The target is a polymerase nucleotidyl transferase domain-containing protein from unclassified Betaproteobacteria.

Target sequence, possibly a single domain: MRAQVLAQKPLLRAVAARHGVRSLALFGSAARGEARAASDLDFLVELEEGRSLVDLVGVKQDLEALFGRPVDAFTRASLRPEVRAAARADLVRII

Starting nanobody, numbered sequentially along the chain: QVQLVESGGGLVQPGRSLRLSCAASGYKEQNYYSAWYRQAPGKQRELVASIISDDLTGYADSVKGRFTISRDNGKNTVYLQMNSLKPEDTAVYYCNVQFTSYWGQGTQVTVSS

In silico complex, binder last:
């Protein structure tokens, strides 16, 4: 799953440009290479200044359309501190 | 059951254009991931262009500015307009939708003097 996500970098850049995304990273089981075919994909999203939760929802929706499976899109602030620390170890930076 | 049929390939001189078509049957969805890949002899299959919607497209660096992916949802068809063709574009071109494991026969594009 990780390699499949990274192969889509050109389209992921277009999604990022559309919604004002400063950085995009994969984390969790997909980043560790442990995701099953039906597993959710977890992304850490840093939005540009002046963007809102509407843009985050837009990112989630476009990524779900791209990958055809559930996507969770988080900001750093929306993660619990212990999850944020664990995610840092797993991060696969895409943008 | 989804079936994919590529067409529009041929033998052309450098600098010419071709338009590939991919007819997808068994899909009723709008705005779904579609892509064109290509494979030259002895090389791995590579992503050429991808699309989710009319304004959300991605291109490999080697084709950006020359190729355009588009989709006609009314005909359930994905297109690849290939302009300014070069010998290095010679390959079998395949379409794929929603990362299905099924691949068609592809369509041969040969660019030669």
């Amino acid at each position: 799953m990780r390699a499949q996500v990274l192969a889509q970098k050109p389209l992921l850049r277009a999604v990022a440009a559309r919604h004002g995304v400063r950085s995009l990273a994969l984390f969790g089981s997909a980043a560790r290479g442990e995701a099953r075919a039906a597993s959710d994909l977890d992304f850490l999203v840093e939005l540009e200044e002046g963007r809102s939760l509407v843009d985050l929802v837009g990112v989630k929706q476009d990524l779900e359309a791209l990958f055809g499976r559930p996507v969770d899109a988080f900001t750093r602030a929306s993660l619990r501190p212990e999850v944020r620390a664990a995610a840092r170890a797993d991060l696969v930076r895409i943008i | 059951q989804v079936q994919l049929v590529e067409s529009g390939g041929g033998l052309v001189q450098p600098g010419r254009s071709l338009r590939l078509s991919c007819a997808a049957s068994g899909y009723k969805e709008q705005n779904y991931y579609s892509a064109w890949y290509r494979q030259a002899p002895g090389k791995q299959r590579e992503l050429v262009a991808s699309i989710i919607s009319d304004d959300l497209t991605g291109y490999a660096d080697s084709v950006k500015g020359r190729f355009t992916i588009s989709r006609d949802n009314g005909k359930n068809t994905v297109y690849l307009q290939m302009n300014s063709l070069k010998p290095e574009d010679t390959a079998v071109y395949y379409c794929n939708v929603q990362f299905t494991s099924y691949w068609g026969q592809g369509t041969q594009v040969t660019v030669s003097s």

All structures and binding changes here come from computer modelling, not from measurement.

Q: With the replacements Y32K and F99W, is the nanobody predicted to out-bind its parent, the best design so far?

A: Yes, and this variant becomes the parent. In CDR3, W99 keeps phenylalanine's packing against target Q4, Q8 and F67, and trades packing on target L66 for a hydrogen bond to its backbone. The indole NH, a donor that phenylalanine lacks, may explain the gain. In CDR1, K32 grazes target A65 where tyrosine had no stable contact, so either replacement could contribute.

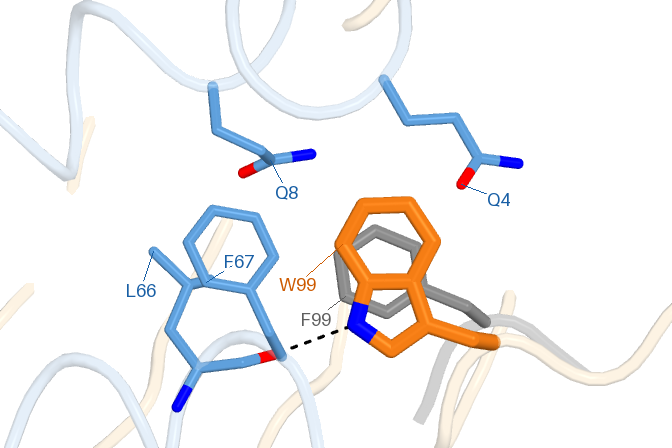
F99W beside target Q4, Q8, L66 and F67, with the old side chain gray, the new one orange and target residues blue. Each close-up shows one of several predicted models, with close polar atoms joined by dashes; some don't hold up in repeat predictions, and the text doesn't count them.

Q: Evaluate I51V with I52T: is the predicted binder better, worse or equivalent?

A: Much worse, with no reliable binding pose. Both sit in CDR2, where I51 only brushes target L11 but I52 packs against target L11, D62 and L66. A smaller, polar threonine probably covers those leucines poorly.

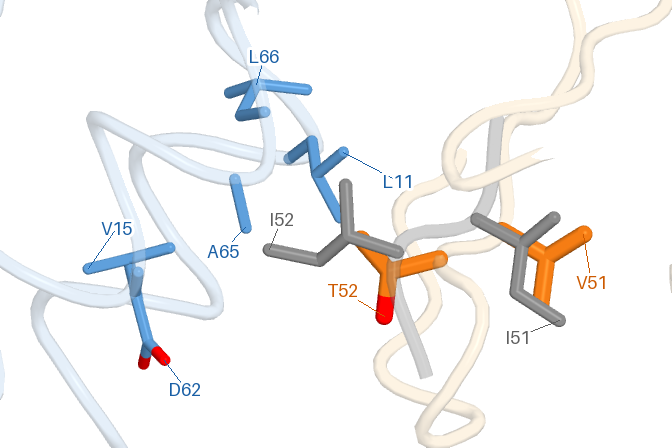
I52T and I51V near target L11, V15, D62, A65 and L66.

Q: Hypothetically, would K32G with S50G make modelled binding worse or better?

A: Neither to any real degree, so the parent stays. G32 grazes target A65 as lysine did, while G50 keeps serine's light touch on target L11 but not Q8. Framework Y37 gains a hydrogen bond to target Q8. Neither removed side chain seems essential in this parent.

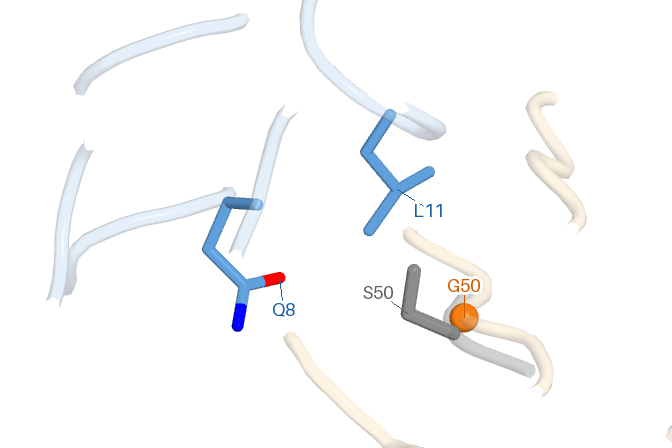
S50G near target Q8 and L11.

Q: How does predicted affinity change with S50N and T57P?

A: It falls sharply, and the model cannot place the binder with confidence. In the parent, S50 skims target Q8 and L11, and T57 skims target L11 and A14. Such light contacts do not explain the loss, though proline may distort CDR2 or asparagine may crowd it.

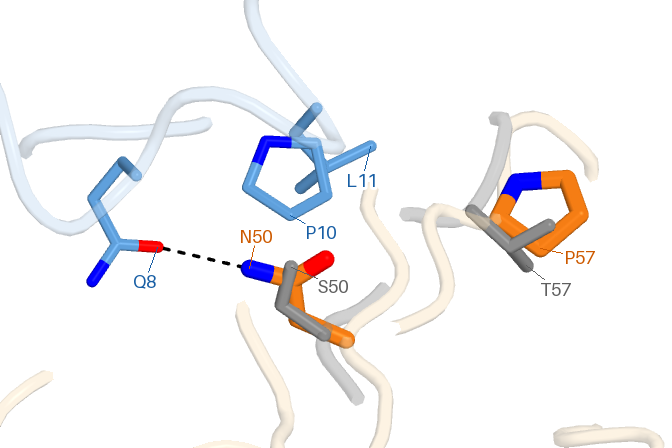
S50N and T57P near target Q8, P10 and L11.

Q: Quick sanity check on Y33W with L56F: predicted gain, loss or wash?

A: A large loss, with no trustworthy pose. The parent's Y33, in CDR1, hydrogen-bonds to target Q8 and packs on it and L66. Its L56, in CDR2, lies against target A14, V15, R18 and D62. Both replacements add bulk where the fit may already be snug.

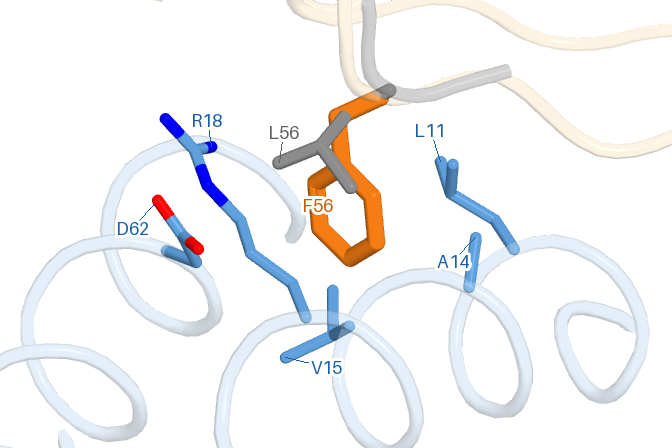
L56F overlaid on the parent's pose, near target L11, A14, V15, R18 and D62.

Q: True or false: with N31P, W99L and T100R, the binder is no longer predicted to bind as well as the parent.

A: False; it does about as well, and the parent is kept. P31 loses faint contacts with target A65 and G68. L99 holds target Q8 and F67 but gives up Q4 and the bond to the L66 backbone. R100 packs on target Q4, where threonine had no lasting contact, perhaps compensating.

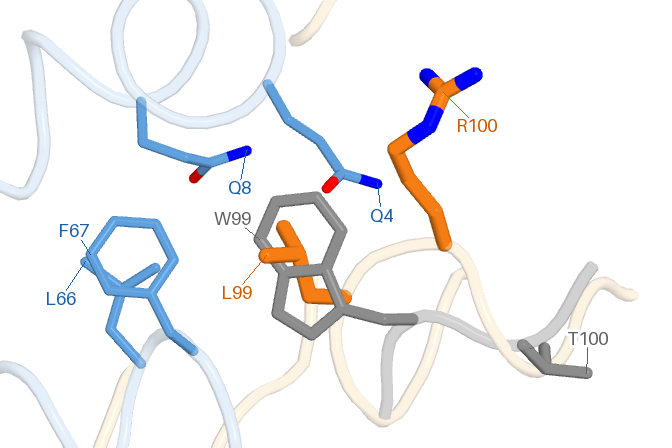
W99L and T100R near target Q4, Q8, L66 and F67.

Q: Can the I52M and T57L variant out-bind the parent in the model?

A: No, it falls short. M52 keeps isoleucine's contacts with target L11, D62 and L66 and adds A65. L57 remains peripheral, brushing target P10 as well as L11 and A14. The contacts do not account for the drop, although flexible methionine may cost more to hold in place.

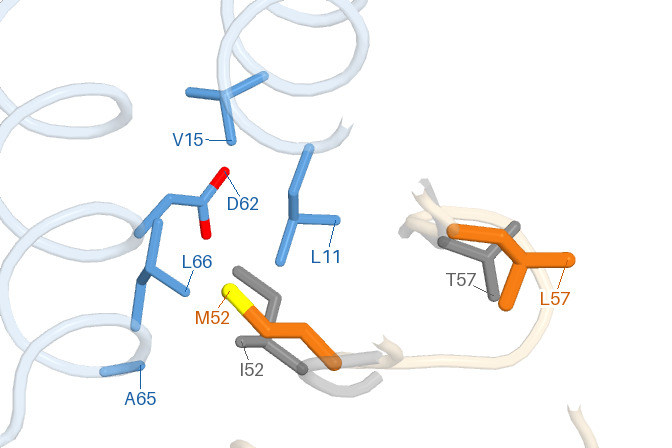
I52M and T57L near target L11, V15, D62, A65 and L66.

Q: Evaluate D54S, L56I and T100N together: a better, worse or equivalent binder by prediction?

A: Better, and all are carried forward. I56 keeps target A14 and R18 and trades V15 and D62 for L11. N100 newly grazes target Q4, while position 54 makes no stable contact before or after. W99 loses its backbone hydrogen bond but reaches target M1 and V5, and Y33 packs on target L11. Improved hydrophobic packing is a plausible cause, though no replacement is isolated.

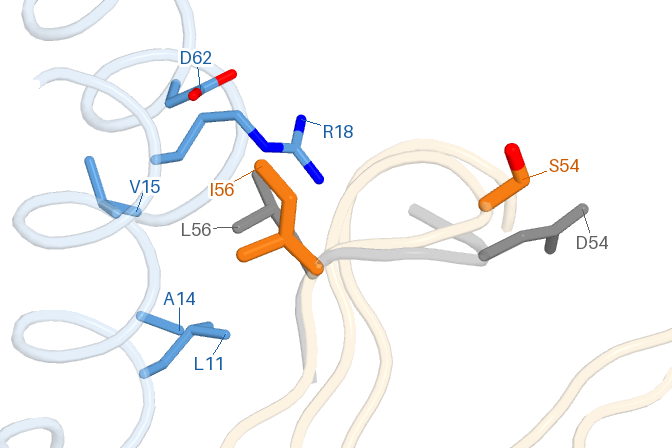
L56I and D54S near target L11, A14, V15, R18 and D62.

Q: Would S50N with T57P make this new parent's predicted binding worse or better?

A: Far worse. N50 keeps the hydrogen bond that S50 now makes to target Q8 and adds packing on L11, while P57 only brushes target A14. Binder S54 gains hydrogen bonds to target R18 and D62, but D55 loses its salt bridge to R18, and Y33 and framework L47 lose packing on target L11 and Q8, respectively. The pair seems to shift CDR2 at the expense of existing contacts.

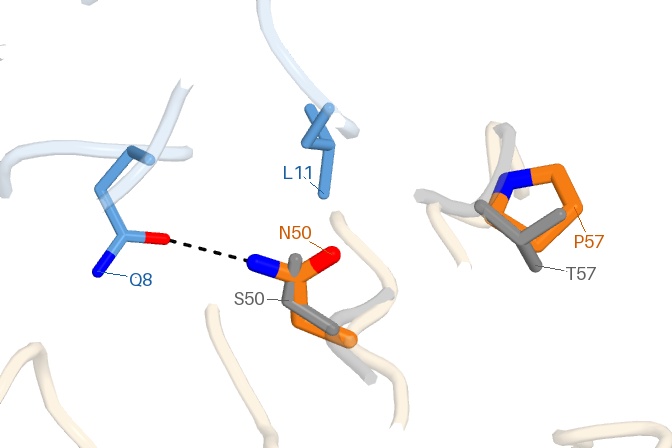
S50N and T57P beside target Q8 and L11.

Q: Describe the change in predicted affinity from I56Q, G58F and W99H.

A: It drops steeply, leaving no dependable pose. The parent's I56 covers target L11, A14 and R18, and its W99 spans target M1, Q4, V5, Q8, L66 and F67. More polar side chains probably suit these largely greasy patches poorly. F58 also puts a ring where glycine sat close to target P10 and L11.

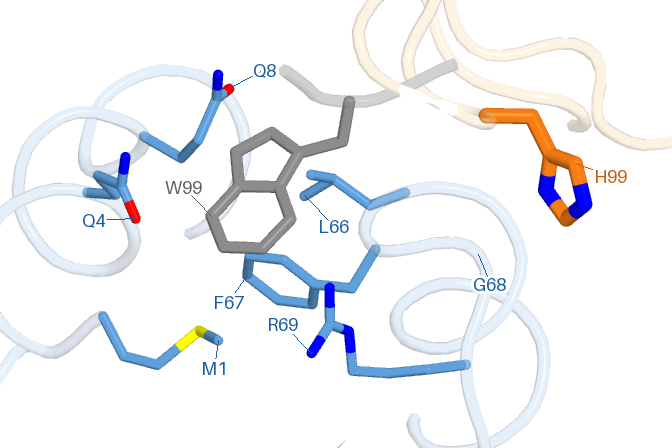
W99H overlaid on the parent's pose, near target M1, Q4, Q8, L66 and F67.

Q: Are S50P, D55H and G58I a predicted gain, loss or wash?

A: A heavy loss, and the binder's placement is uncertain. Proline lacks the hydroxyl with which S50 bonds to target Q8, and histidine lacks the negative charge that pairs D55 with target R18. Isoleucine may also crowd target P10 and L11. Any of these could be responsible.

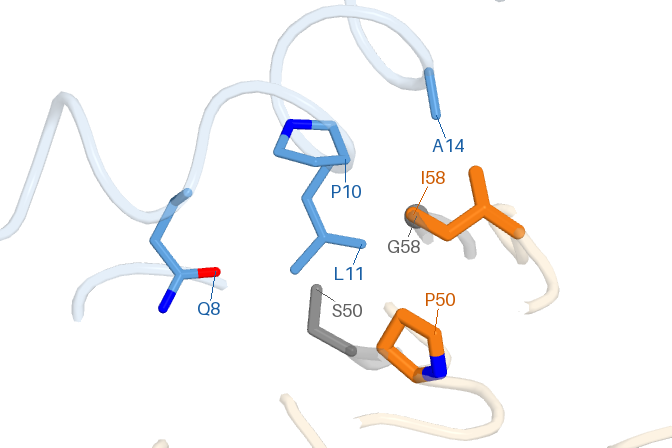
G58I and S50P near target Q8, P10, L11 and A14.

Q: True or false: Y33F with S53E leaves predicted binding weaker than the parent's.

A: False; it is stronger, and this variant becomes the parent. F33 gives up the hydrogen bond to target Q8 but keeps packing on Q8, L11 and L66, suggesting that the ring matters more than the hydroxyl. E53 grazes target A65, where serine had no stable contact. Binder N100 now packs on target Q4, while W99 leaves Q8. The contacts do not show which replacement helps.

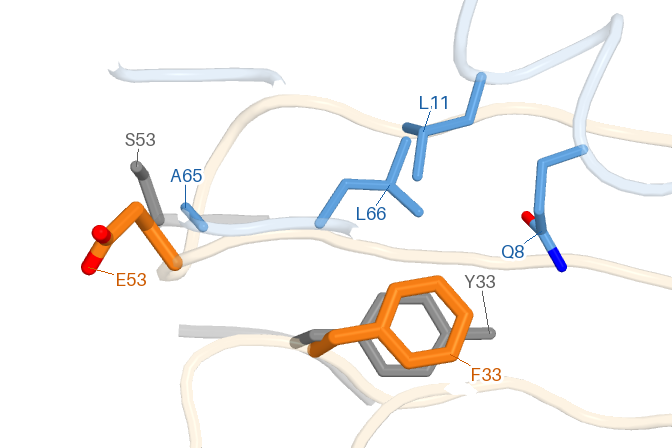
Y33F and S53E near target Q8, L11, A65 and L66.

Q: Is the F33D and T57Y variant expected to out-bind the parent?

A: No, it falls far short, without a credible pose. Aspartate puts a charge where the binder's ring meets target L11 and L66, which is probably costly. Tyrosine adds bulk where T57 only skims target L11 and A14.

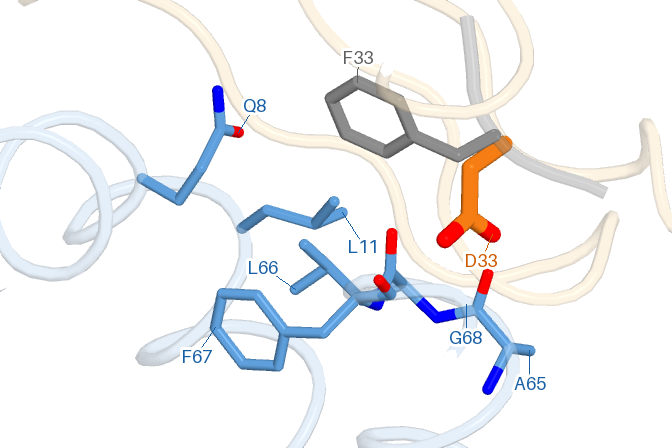
F33D overlaid on the parent's pose, near target Q8, L11, A65 and L66.

Q: Evaluate K32M, I52V and T57L: better, worse or equivalent in the model?

A: Much worse, and no pose is convincing. K32 packs on target A65 in this parent, and I52 on target L11, D62 and L66. Valine may be too short to fill that space. However, T57L, at a position that skims target L11 and A14, also featured in the losing I52M round and remains a suspect.

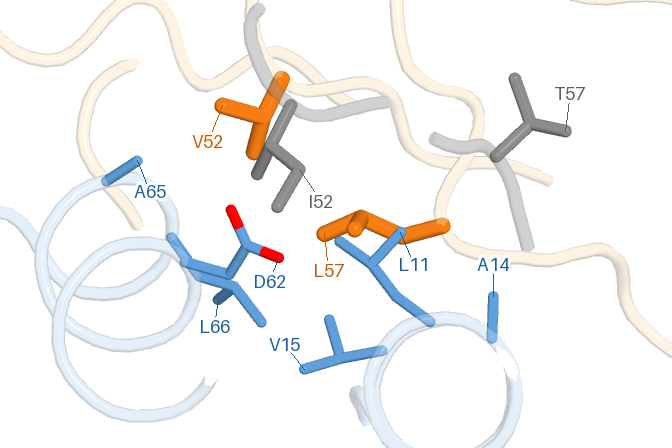
I52V and T57L overlaid on the parent's pose, near target L11, A14, D62 and L66.

Q: Hypothetically, would F33L with I56A worsen or improve predicted binding?

A: It would worsen it greatly. L33 keeps target L66 but loses Q8 and L11, and A56 keeps target R18 but loses L11, A14 and V15. W99 also comes away from target M1, V5 and L66. The smaller side chains appear to leave the hydrophobic surface around target L11 underpacked.

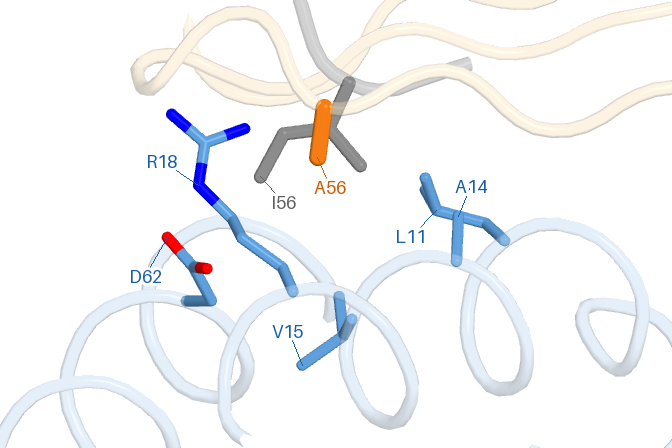
I56A near target L11, A14, V15, R18 and D62.

Q: What happens to predicted affinity with D55E, T57F and G58F?

A: It falls a long way, with no reliable pose. D55 has no stable target contact in this parent, so its replacement is a less obvious cause. T57 and G58 lie lightly against target L11 and its neighbours, where there may be no room for rings.

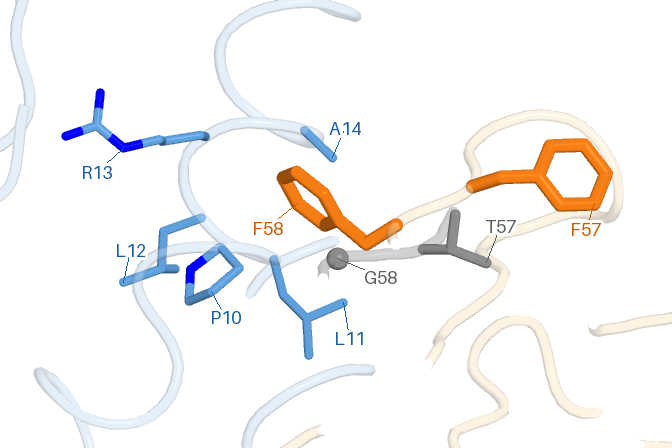
G58F and T57F near target P10, L11, L12, R13 and A14.

Q: Quick check on F33N with I56K: computed gain, loss or wash?

A: A large loss, and the model settles on no clear pose. F33 and I56 both pack on target L11, so making them polar probably undermines the hydrophobic centre of the interface. Lysine may also be repelled by target R18.

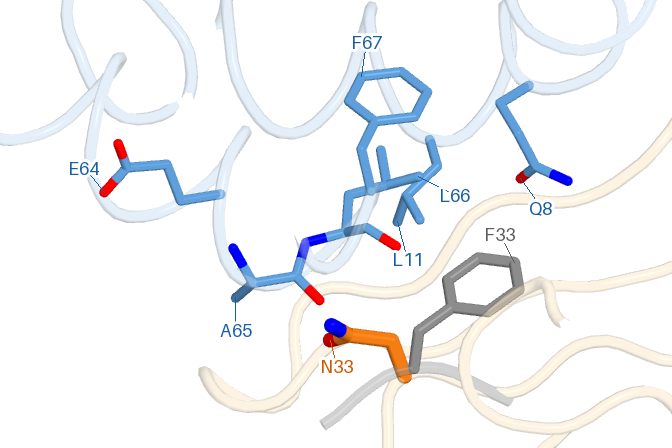
F33N overlaid on the parent's pose, near target Q8, L11, A65 and L66.

Q: True or false: with F33L, T57S and G58E, modelled binding no longer matches the parent's.

A: True; it is far weaker, and the pose is unresolved. Leucine probably cannot match the ring's coverage of target Q8, L11 and L66. S57 trims a peripheral side chain, while E58 brings bulk and charge close to nonpolar target P10 and L11.

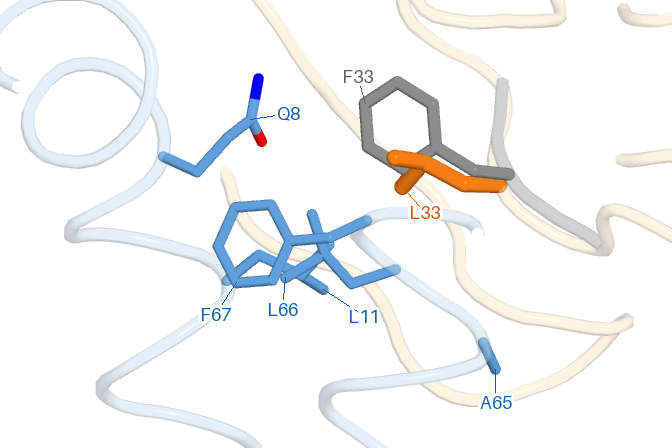
F33L overlaid on the parent's pose, near target Q8, L11, A65 and L66.

Q: Can F33Y with W99F give a variant predicted to out-bind the parent?

A: No, it roughly ties, and the parent stays. Y33 keeps the ring's packing and hydrogen-bonds to target Q8, while binder S50 loses its own bond to Q8. F99 retains target M1, Q4, L66 and F67 and gains Q8, but misses V5 and R69. Both positions seem to accept either of these aromatics.

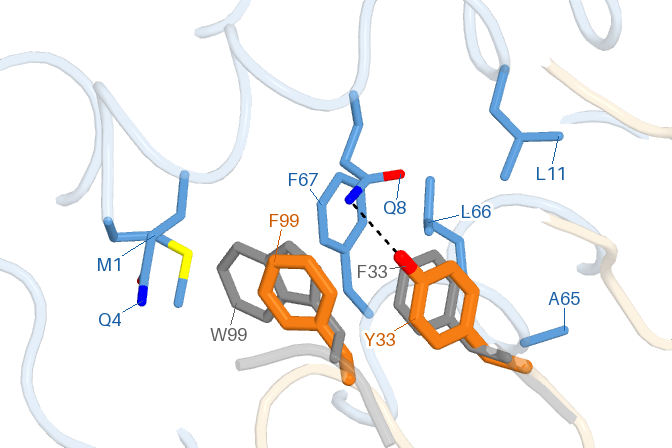
W99F and F33Y near target M1, Q4, Q8, L11, L66 and F67.

The best design overall comes from the Y33F and S53E round and also carries Y32K, D54S, L56I, F99W and T100N. It is predicted to bind far better than the start, with a confidently modelled interface.

Final sequence: QVQLVESGGGLVQPGRSLRLSCAASGYKEQNKFSAWYRQAPGKQRELVASIIESDITGYADSVKGRFTISRDNGKNTVYLQMNSLKPEDTAVYYCNVQWNSYWGQGTQVTVSS

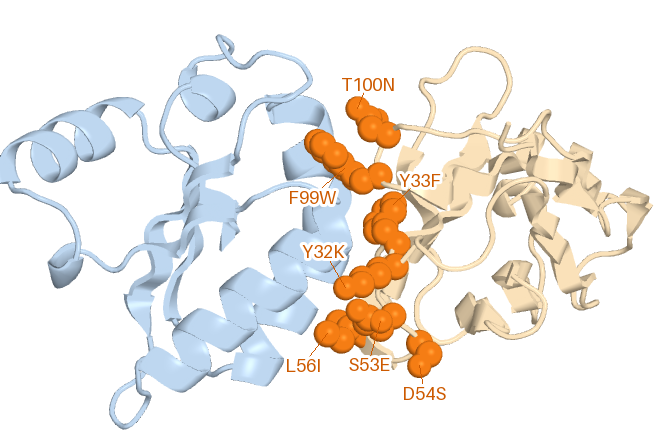
The final complex, with the target pale blue, the binder pale orange and side chains that differ from the start as orange spheres.

The predictions favor hydrophobic cover over a mostly helical target surface centred on L11 and L66. On the binder, that means phenylalanine or tyrosine at 33, isoleucine at 52, and isoleucine or leucine at 56, reaching toward target A14, V15 and R18. Position 99 suits tryptophan or phenylalanine against target M1, Q4, L66 and F67, although leucine is tolerated alongside R100.

Around this core, binder Y37 and S50 hydrogen-bond to target Q8, L47 packs on target Q8 and P10, and K32 and N100 rest on target A65 and Q4, respectively. Positions 32 and 100 accept varied side chains.

The predictions argue against polar or much smaller residues at the core positions, extra bulk at 33 and 56 together, and asparagine or proline at 50. They also favor keeping T57 and G58, since every variant altering either loses ground despite their light contacts. Because replacements always come in groups, these preferences are inferences from combinations.